The target was a DUF1330 domain-containing protein: MKGYWVAFVDVHDKDQYQNYLDLAPEALKKYGATMLSRGEEVTTIEGFSKAPDRAVVFEFESYEKALACYRSPEYQHARQQREGCSFAHILIMKGLN

The starting antibody Fv, with each chain numbered sequentially, was: VH: EVQLVQSGAEVKKPGASVKVSCKASGYIFTFYLIHWVRQAPGQGLEWIGGIAPYKGHTFYRRKFQGRVTMTADTSTSTVYMELSSLRSEDTAVYYCARIDEALLGFHYWGQGTLVTVSS VL: DVQVTQSPSSLSASVGDRVTITCRSSESLVTSGGQNILSWYLHKPGKAPQLLIYEASNRASGVPDRFSGSGSGTDFTLTISSLQPEDFATYYCQQNFYTPPTFGQGTKVEIK

Co-folded model of the target and the binder:
């Protein structure tokens, strides 16, 4: 089954957030992430208190690979760069196939 | 269990420097920032800065930039905070602290280190 | 810096009293998902601060249910429904949504 990483991010300091953006792609790529969507134009329909600044969907070859990516030293290093300048809601779910 | 254990009390003269240690255990040291918070006598809690131990990236409150240096030693799971050019208003208890990801708050604290600056 | 301001600065109360402390933030602390990133701490001299409430209204593990938090956006309240002897301490609110994290000036709860 495929794994899907879905994230919505509030970004308070775009310059500091760039440090995360400089590191995260290599970590995600190492674990086989394919970006399916990256929305900076986001419309909220239901349930959000306000629109997030960024939304992203990654596909991984498995749920376990997506979890392994998040738990990896490489991704955790990248994640630390966005602490204090952003707030992320992230979930990982199994695909249907 | 997560533990943060700090070095002992220090007495310093104005103009000197102090270096406080915070040894972490019970978790993967490089996965979490260590923050520093102080309380001067009769004052509230004040965030000083933090360090991401993996590559040593630091985040300092503007007030302390130029006087504070934080470092991490991953081989001993220890963070250091050095404050230079000490003044009497730097007399305070200094705490290291870590955020709990699920609680999004400072759940883990060191025992505190009293730094006294007096002539 | 985002400021959080507490009221009152101090209060005197008796065991069994209901105590209410307010915290006002200079900026909204609500996330896109509707969480309010505001924490409450208890602090006694000689001890490390203790996290009481996270996300405005959730009690940390081991915190008695006489402590409750409420509020959203910029206005928050900590309530102690029936004050106990161990509750005489200084209480701090703290926002951790914006950098730098900032604490309120504190509210000292003293025995009457």
């Amino acid at each position: 089954m495929k794994g899907y990483w879905v994230a919505f991010v509030d970004v308070h300091d775009k310059d500091q957030y760039q440090n995360y953006l400089d590191l995260a792609p290599e970590a995600l790529k190492k674990y086989g992430a394919t970006m399916l969507s990256r929305g900076e134009e986001v419309t909220t329909i239901e349930g959000f208190s306000k629109a997030p600044d960024r939304a992203v969907v990654f596909e991984f070859e498995s749920y376990e690979k997506a979890l392994a990516c998040y738990r990896s030293p490489e991704y955790q290093h990248a994640r630390q760069q966005r602490e204090g300048c952003s707030f992320a809601h992230i979930l990982i779910m199994k695909g249907l196939n | 269990e997560v533990q943060l254990v700090q070095s002992g009390a220090e007495v310093k003269k104005p103009g000197a420097s102090v270096k406080v240690s915070c040894k972490a255990s019970g978790y993967i040291f490089t996965f979490y920032l260590i923050h520093w918070v102080r309380q001067a006598p009769g004052q509230g809690l004040e965030w000083i800065g933090g360090i991401a131990p993996y590559k040593g990236h630091t985040f300092y409150r503007r007030k302390f930039q130029g006087r504070v240096t934080m470092t991490a030693d991953t081989s001993t799971s220890t963070v250091y905070m050095e404050l230079s050019s000490l003044r009497s208003e730097d007399t305070a208890v200094y705490y290291c602290a870590r955020i709990d990801e699920a609680l999004l708050g400072f759940h883990y604290w060191g025992q505190g280190t009293l730094v006294t600056v007096s002539s | 810096d985002v400021q959080v301001t507490q009221s009152p600065s101090s209060l005197s109360a008796s065991v069994g009293d209901r105590v209410t402390i307010t915290c006002r933030s200079s900026e909204s602390l609500v996330t896109s998902g509707g969480q309010n990133i505001l924490s409450w701490y208890l602090h006694k001299p000689g001890k490390a601060p203790q996290l009481l409430i996270y996300e405005a209204s959730n009690r940390a593990s081991g915190v008695p249910d006489r402590f409750s938090g409420s509020g959203s956006g910029t206005d928050f309240t900590l309530t102690i429904s029936s004050l106990q002897p161990e509750d005489f301490a200084t209480y701090y609110c703290q926002q951790n949504f914006y950098t730098p994290p900032t604490f309120g000036q504190g509210t000292k709860v003293e025995i009457k």

All structures and binding effects described here were computed from modelled interfaces, and none was measured.

The first candidate carried heavy-chain L33M, replacing a CDR-H1 leucine that rested against the target's Gln80 and Glu83. Its predicted effect on binding was neutral, and the starting design remained the parent sequence. Methionine touched the same residues, while heavy-chain Phe59 picked up a contact with target Gln81. In this setting, one medium-sized nonpolar side chain apparently served as well as the other.

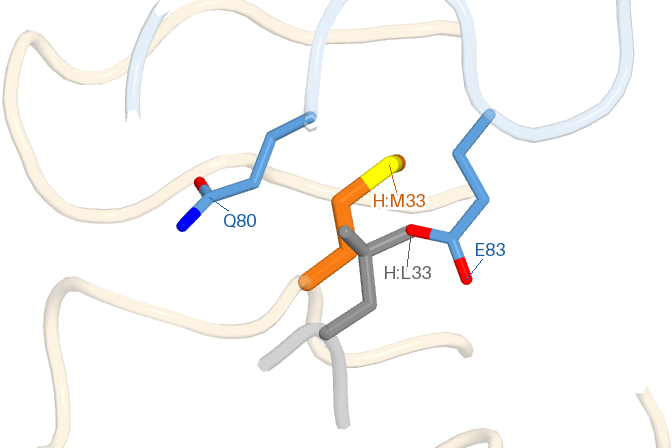
Heavy-chain L33M is shown with the old side chain in gray, the new one in orange, and target Gln80 and Glu83 in blue. The close-ups each come from a single predicted structure, whose polar contacts are dashed; the text counts only contacts that most of the models share.

Heavy-chain K55N replaced a CDR-H2 lysine that lay against target His77. The candidate was predicted to rank above the parent sequence and took its place. Asn55 hydrogen-bonded to target Gln81. Nearby, heavy-chain Thr30 and Phe31 engaged target His77, and heavy-chain His57 bonded to target Asn19, although light-chain Thr99 lost some contact with target Gly84. The short, neutral amide may have let the heavy-chain loops settle more closely against the target's helices.

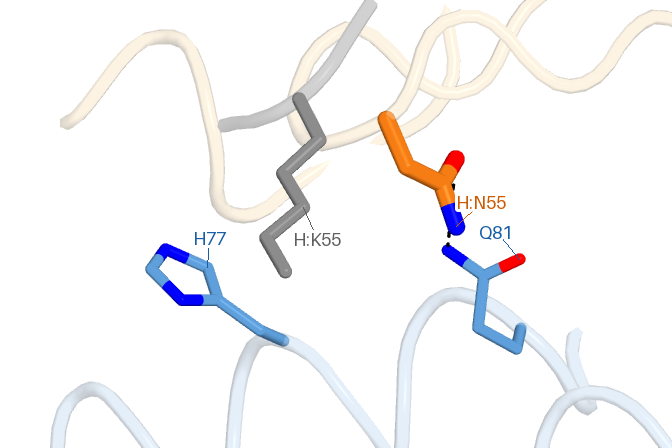
Heavy-chain K55N is shown with target His77 and Gln81.

Heavy-chain N55D turned that amide, with its bond to target Gln81, into a carboxylate. The variant performed worse in the predictions, so Asn55 stayed. Aspartate bonded to target His77 instead, and the contacts recently gained by heavy-chain Thr30, Phe31 and His57 disappeared, while light-chain Thr99 recovered a backbone bond. Aspartate matches asparagine in shape but is charged, and its side chain cannot donate a hydrogen bond, which probably drew it to a different partner.

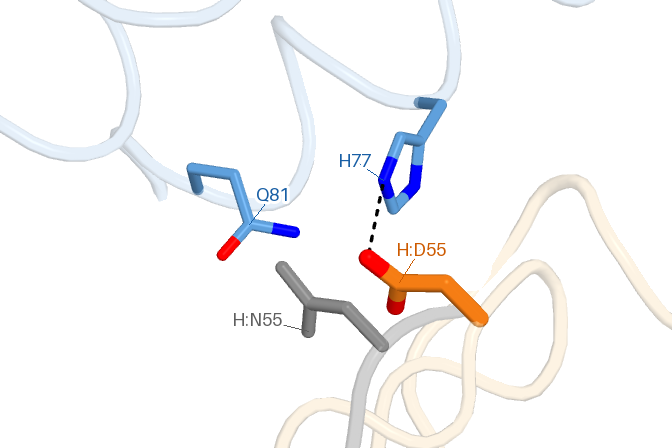
Heavy-chain N55D appears beside target His77 and Gln81.

Next door, heavy-chain Y54T replaced a tyrosine that leaned on target His77. The predicted binding outlook was strongly negative, and the replacement was dropped. The antibody could not be placed reliably on the target, leaving no new contacts to interpret. A small, branched threonine plausibly could not cover the surface that the ring had reached.

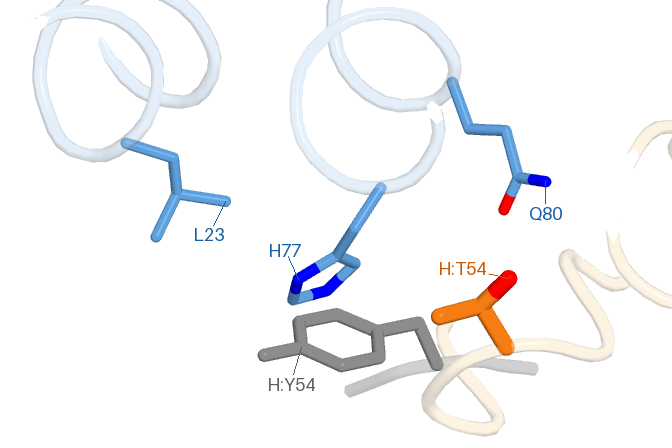
Heavy-chain Y54T is shown with target Leu23, His77 and Gln80.

Light-chain S32R changed a CDR-L1 serine that hydrogen-bonded to target Asp10 through both side chain and backbone, paired with the backbone of target Ser49, and nestled against target Lys50 and Pro52. With arginine, the binder was predicted to rank far below the parent sequence, so serine stayed. No dependable bound structure emerged. A positive charge might seem a good match for the target's aspartate, but arginine was probably too large for this close-fitting spot.

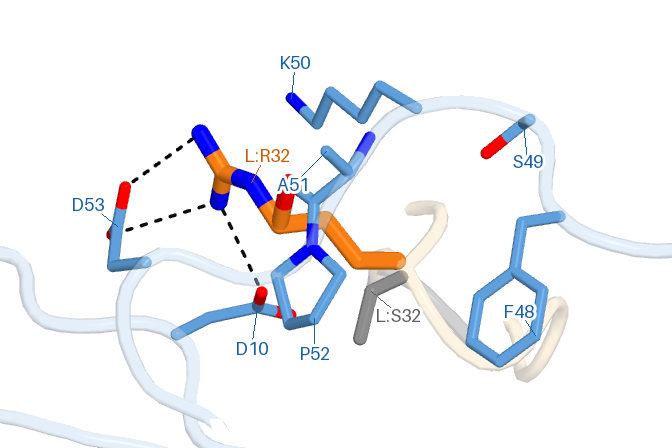
Light-chain S32R is shown with target Asp10 and the stretch from Phe48 to Asp53.

Heavy-chain F31W enlarged a CDR-H1 phenylalanine whose ring met target Pro73, Gln76 and His77, and whose backbone bonded to target Arg79 and Gln80. The variant's computed performance was far worse than that of the parent sequence, and it was set aside. Its position on the target was uncertain, though one reasonable inference is that tryptophan's fused rings did not fit against this helix.

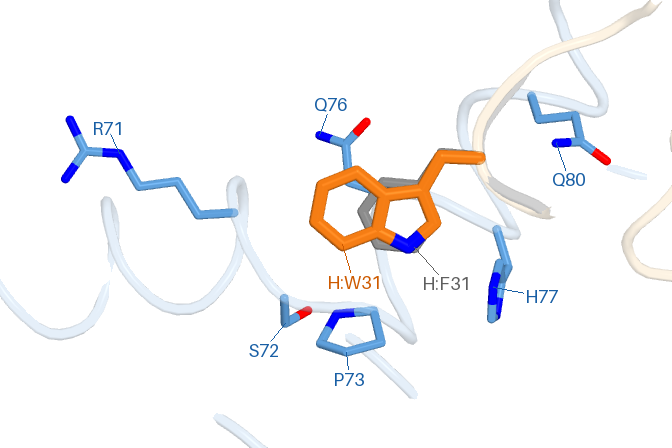
Heavy-chain F31W is laid onto the earlier design's pose, near target residues including Pro73, Gln76, His77 and Gln80.

Light-chain F97Y added a hydroxyl to a CDR-L3 phenylalanine that touched target His12 and Phe87 and made a backbone hydrogen bond to that histidine. The predicted binding outlook was positive, and this candidate became the parent sequence. Tyr97 preserved those contacts and added hydrogen bonds to target Asp10 and Lys50. The gain likely came from reaching polar partners at the edge of a site that the ring already fitted.

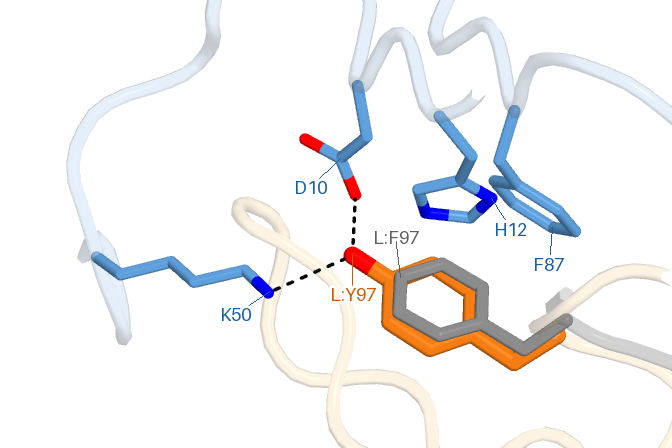
Light-chain F97Y appears among target Asp10, His12, Lys50 and Phe87.

Heavy-chain Y54L replaced the CDR-H2 tyrosine, which now had a backbone bond to target Gln80 as well as its contact with target His77. The binder was expected to rank far below the parent sequence, and tyrosine was retained. The modelled complex was too uncertain to read. Since neither threonine nor the more hydrophobic leucine could stand in, the position seemed to need tyrosine's flat ring or its reach.

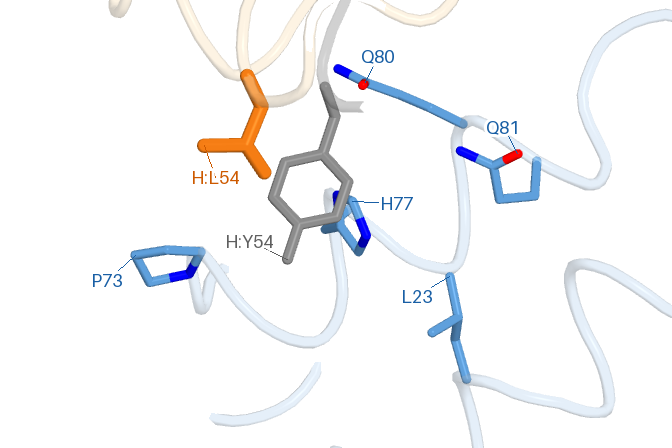
Heavy-chain Y54L is shown with target Leu23, Pro73, His77, Gln80 and Gln81.

Heavy-chain F31Y put a hydroxyl on the phenylalanine that lay along target Pro73, Gln76 and His77 and bonded through its backbone to target Gln80. This variant was predicted to perform worse and was not kept. The ring held its contacts, but the backbone bond was lost, as was the one between light-chain Val30 and target Lys50. The hydroxyl found no hydrogen-bond partner on the target, and accommodating it may have shifted the antibody.

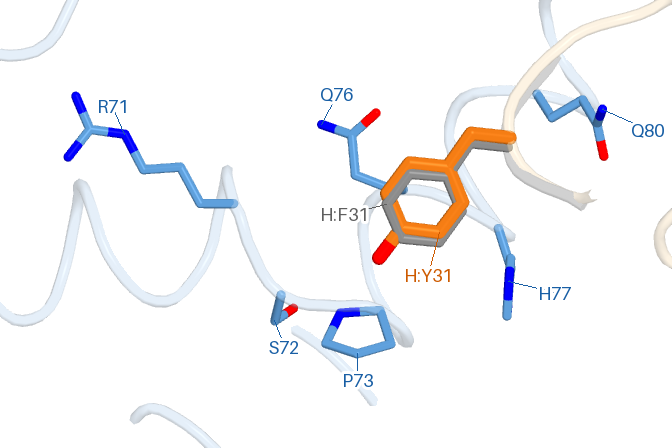
Heavy-chain F31Y appears near target residues including Pro73, Gln76, His77 and Gln80.

Light-chain S32K put lysine in place of the serine held among target Asp10, Ser49, Lys50 and Pro52. The computed outlook for binding was strongly negative, leaving the parent sequence unchanged. As with arginine, no trustworthy binding arrangement was found. Both results suggested that a long, positive side chain could not substitute for a compact hydroxyl where the two backbones came so close.

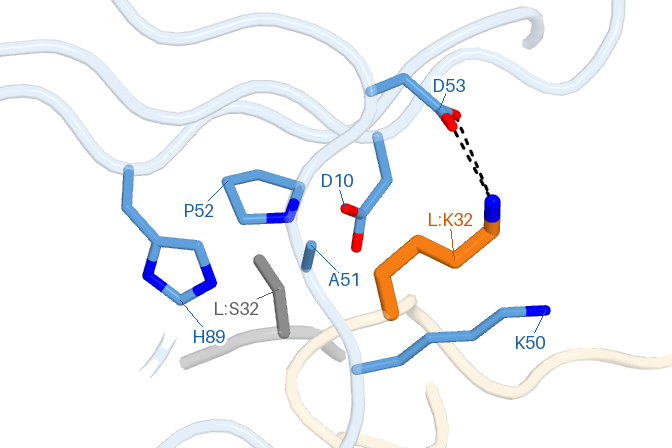
Light-chain S32K is shown with target Asp10, Lys50 through Asp53, and His89.

Light-chain G33D changed the adjacent CDR-L1 glycine, which only grazed target His89. With aspartate, the predicted ranking fell far below the parent sequence, so glycine remained. The antibody's placement was again unreliable, and the faint original contact did not explain so large an effect. Glycine may have allowed a backbone turn that the loop needed, or there may have been no room for a charged side chain.

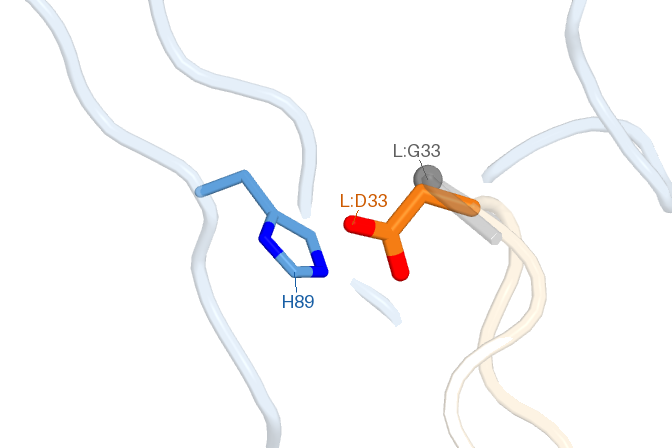
Light-chain G33D appears beside target His89.

Heavy-chain L33M came up again, now in a parent sequence carrying heavy-chain K55N and light-chain F97Y. The leucine still touched target Gln80 and Glu83. This time the variant was predicted to perform better, and it became the parent sequence. Met33 contacted only Glu83, and the backbone bond to target Gln80 passed from heavy-chain Phe31 to its neighbor Tyr32. Flexible methionine may have allowed a small loop adjustment that paid off only with the earlier replacements present, though which of them mattered was not isolated.

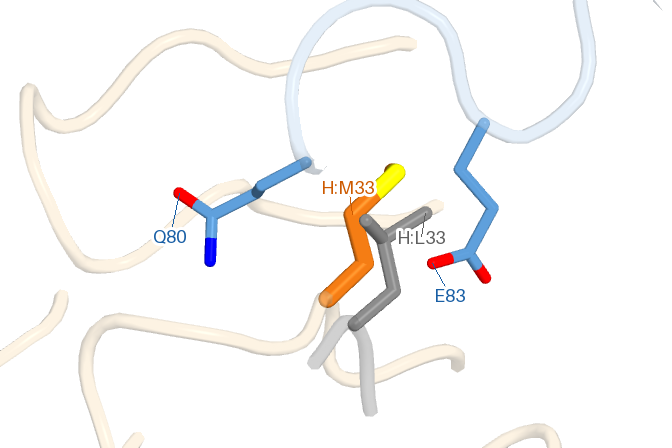
Heavy-chain L33M is shown with target Gln80 and Glu83.

Heavy-chain F31L removed the aromatic ring resting on target Pro73, Gln76 and His77. The predicted binding outlook was negative, and phenylalanine stayed. Leucine still reached Gln76 and His77 but lost Pro73. Together with the tryptophan and tyrosine results, this suggested a closely sized site, where phenylalanine spanned the helix surface with little room to spare.

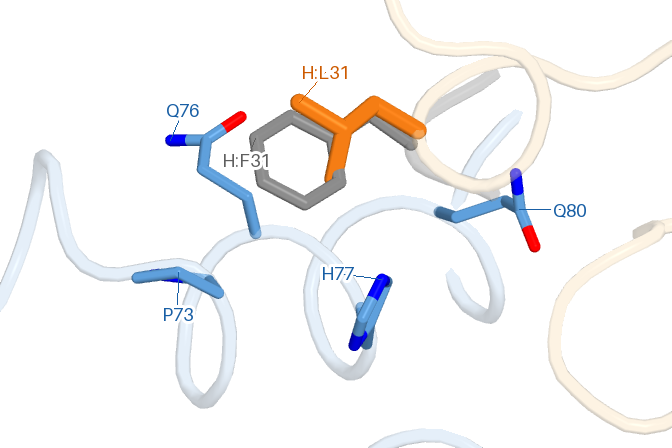
Heavy-chain F31L appears with target Pro73, Gln76, His77 and Gln80.

Light-chain Y97W replaced the tyrosine that sat against target His12 and Phe87 and hydrogen-bonded to target Asp10 and Lys50. The candidate was predicted to rank below the parent sequence and was discarded. Tryptophan kept the ring contacts and the backbone bond to His12, but lost the bonds to Asp10 and Lys50. Light-chain Thr31 also lost its bond to target His89. With both phenylalanine and tryptophan trailing tyrosine, the hydroxyl looked more valuable than extra aromatic surface.

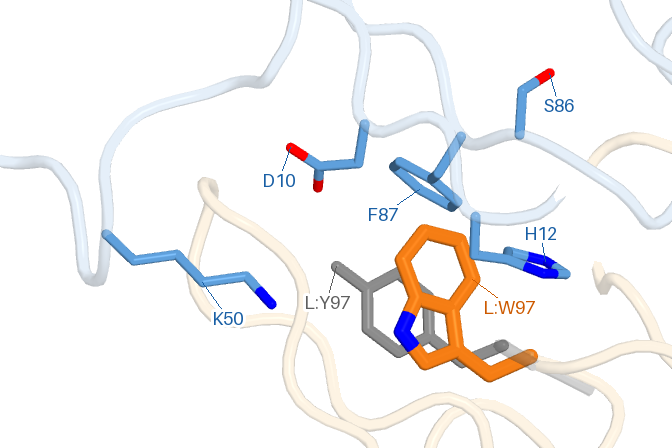
Light-chain Y97W is shown with target Asp10, His12, Lys50, Ser86 and Phe87.

Light-chain G34D gave a side chain to a CDR-L1 glycine that just brushed target Ser49. In the predictions it performed on par with the parent sequence and was not carried forward. Asp34 formed a hydrogen bond to that serine, but the bond perhaps only repaid the cost of drawing a carboxylate away from water. The same replacement had been far more costly one position earlier, so neighboring glycines need not be equally tolerant.

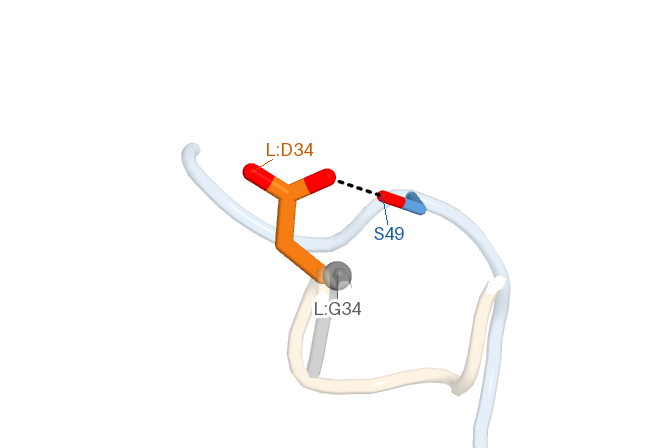
Light-chain G34D appears beside target Ser49.

Heavy-chain E101Y replaced a CDR-H3 glutamate that lay against target Arg79 and formed a salt bridge with it. The modelled binding outlook was negative, so glutamate was kept. Tyrosine still touched Arg79 and added contact and a hydrogen bond with target Glu83. Those additions apparently did not make up for the lost charge pairing.

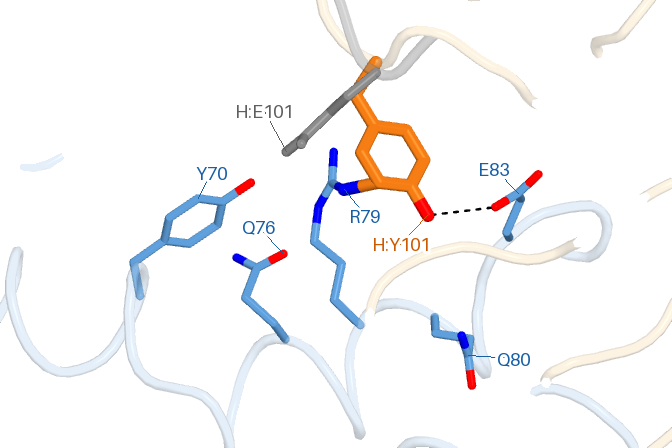
Heavy-chain E101Y is shown with target Tyr70, Gln76, Arg79, Gln80 and Glu83.

Heavy-chain H57S shortened a CDR-H2 histidine that hydrogen-bonded to target Asn19 and Gln81. With serine, the binder was predicted to rank alongside the parent sequence, which stayed as it was. Ser57 kept the bond to Gln81 and gave up Asn19, suggesting that the latter contact contributed little.

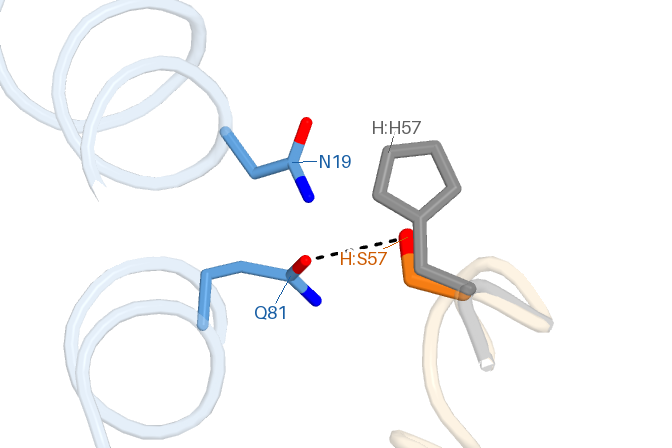
Heavy-chain H57S appears with target Asn19 and Gln81.

The best design overall combined heavy-chain L33M and K55N with light-chain F97Y. It had a confidently modelled interface and was predicted to bind far better than the starting antibody.

Its sequence was: VH: EVQLVQSGAEVKKPGASVKVSCKASGYIFTFYMIHWVRQAPGQGLEWIGGIAPYNGHTFYRRKFQGRVTMTADTSTSTVYMELSSLRSEDTAVYYCARIDEALLGFHYWGQGTLVTVSS VL: DVQVTQSPSSLSASVGDRVTITCRSSESLVTSGGQNILSWYLHKPGKAPQLLIYEASNRASGVPDRFSGSGSGTDFTLTISSLQPEDFATYYCQQNYYTPPTFGQGTKVEIK

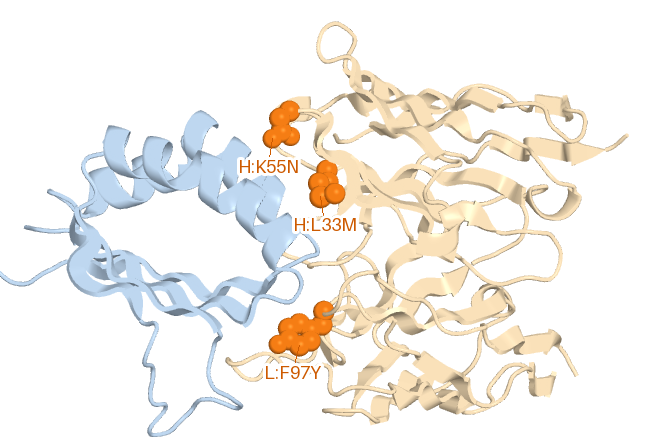
The whole final complex is shown with the target in pale blue, the binder in pale orange, and the side chains that differ from the start as orange spheres.

On the target's helical surface, the predictions favored well-sized aromatic rings flanked by matched polar groups. Heavy-chain Phe31 covered target Pro73, Gln76 and His77, and heavy-chain Tyr54 met target Leu23 and His77. Around them, the preferred heavy-chain residues were a neutral asparagine at 55 for target Gln81, a negatively charged glutamate at 101 for target Arg79 and, once the other replacements were present, a flexible methionine at 33 against target Glu83. Heavy-chain position 57 accepted either histidine or serine, both of which bonded to target Gln81.

On the target's strands and loops, the predictions favored tyrosine at light-chain 97, with its ring against target His12 and Phe87 and its hydroxyl within reach of target Asp10 and Lys50. They also favored keeping light-chain Ser32 and Gly33 small, where CDR-L1 ran close to the target, while light-chain position 34 tolerated aspartate without gain.

The changes to avoid, by these predictions, were long positive side chains at light-chain 32, aspartate at light-chain 33 or heavy-chain 55, loss of the ring at heavy-chain 54, and a larger or smaller residue at heavy-chain 31. Trading the hydroxyl at light-chain 97 or the salt bridge at heavy-chain 101 for more aromatic bulk was also disfavored.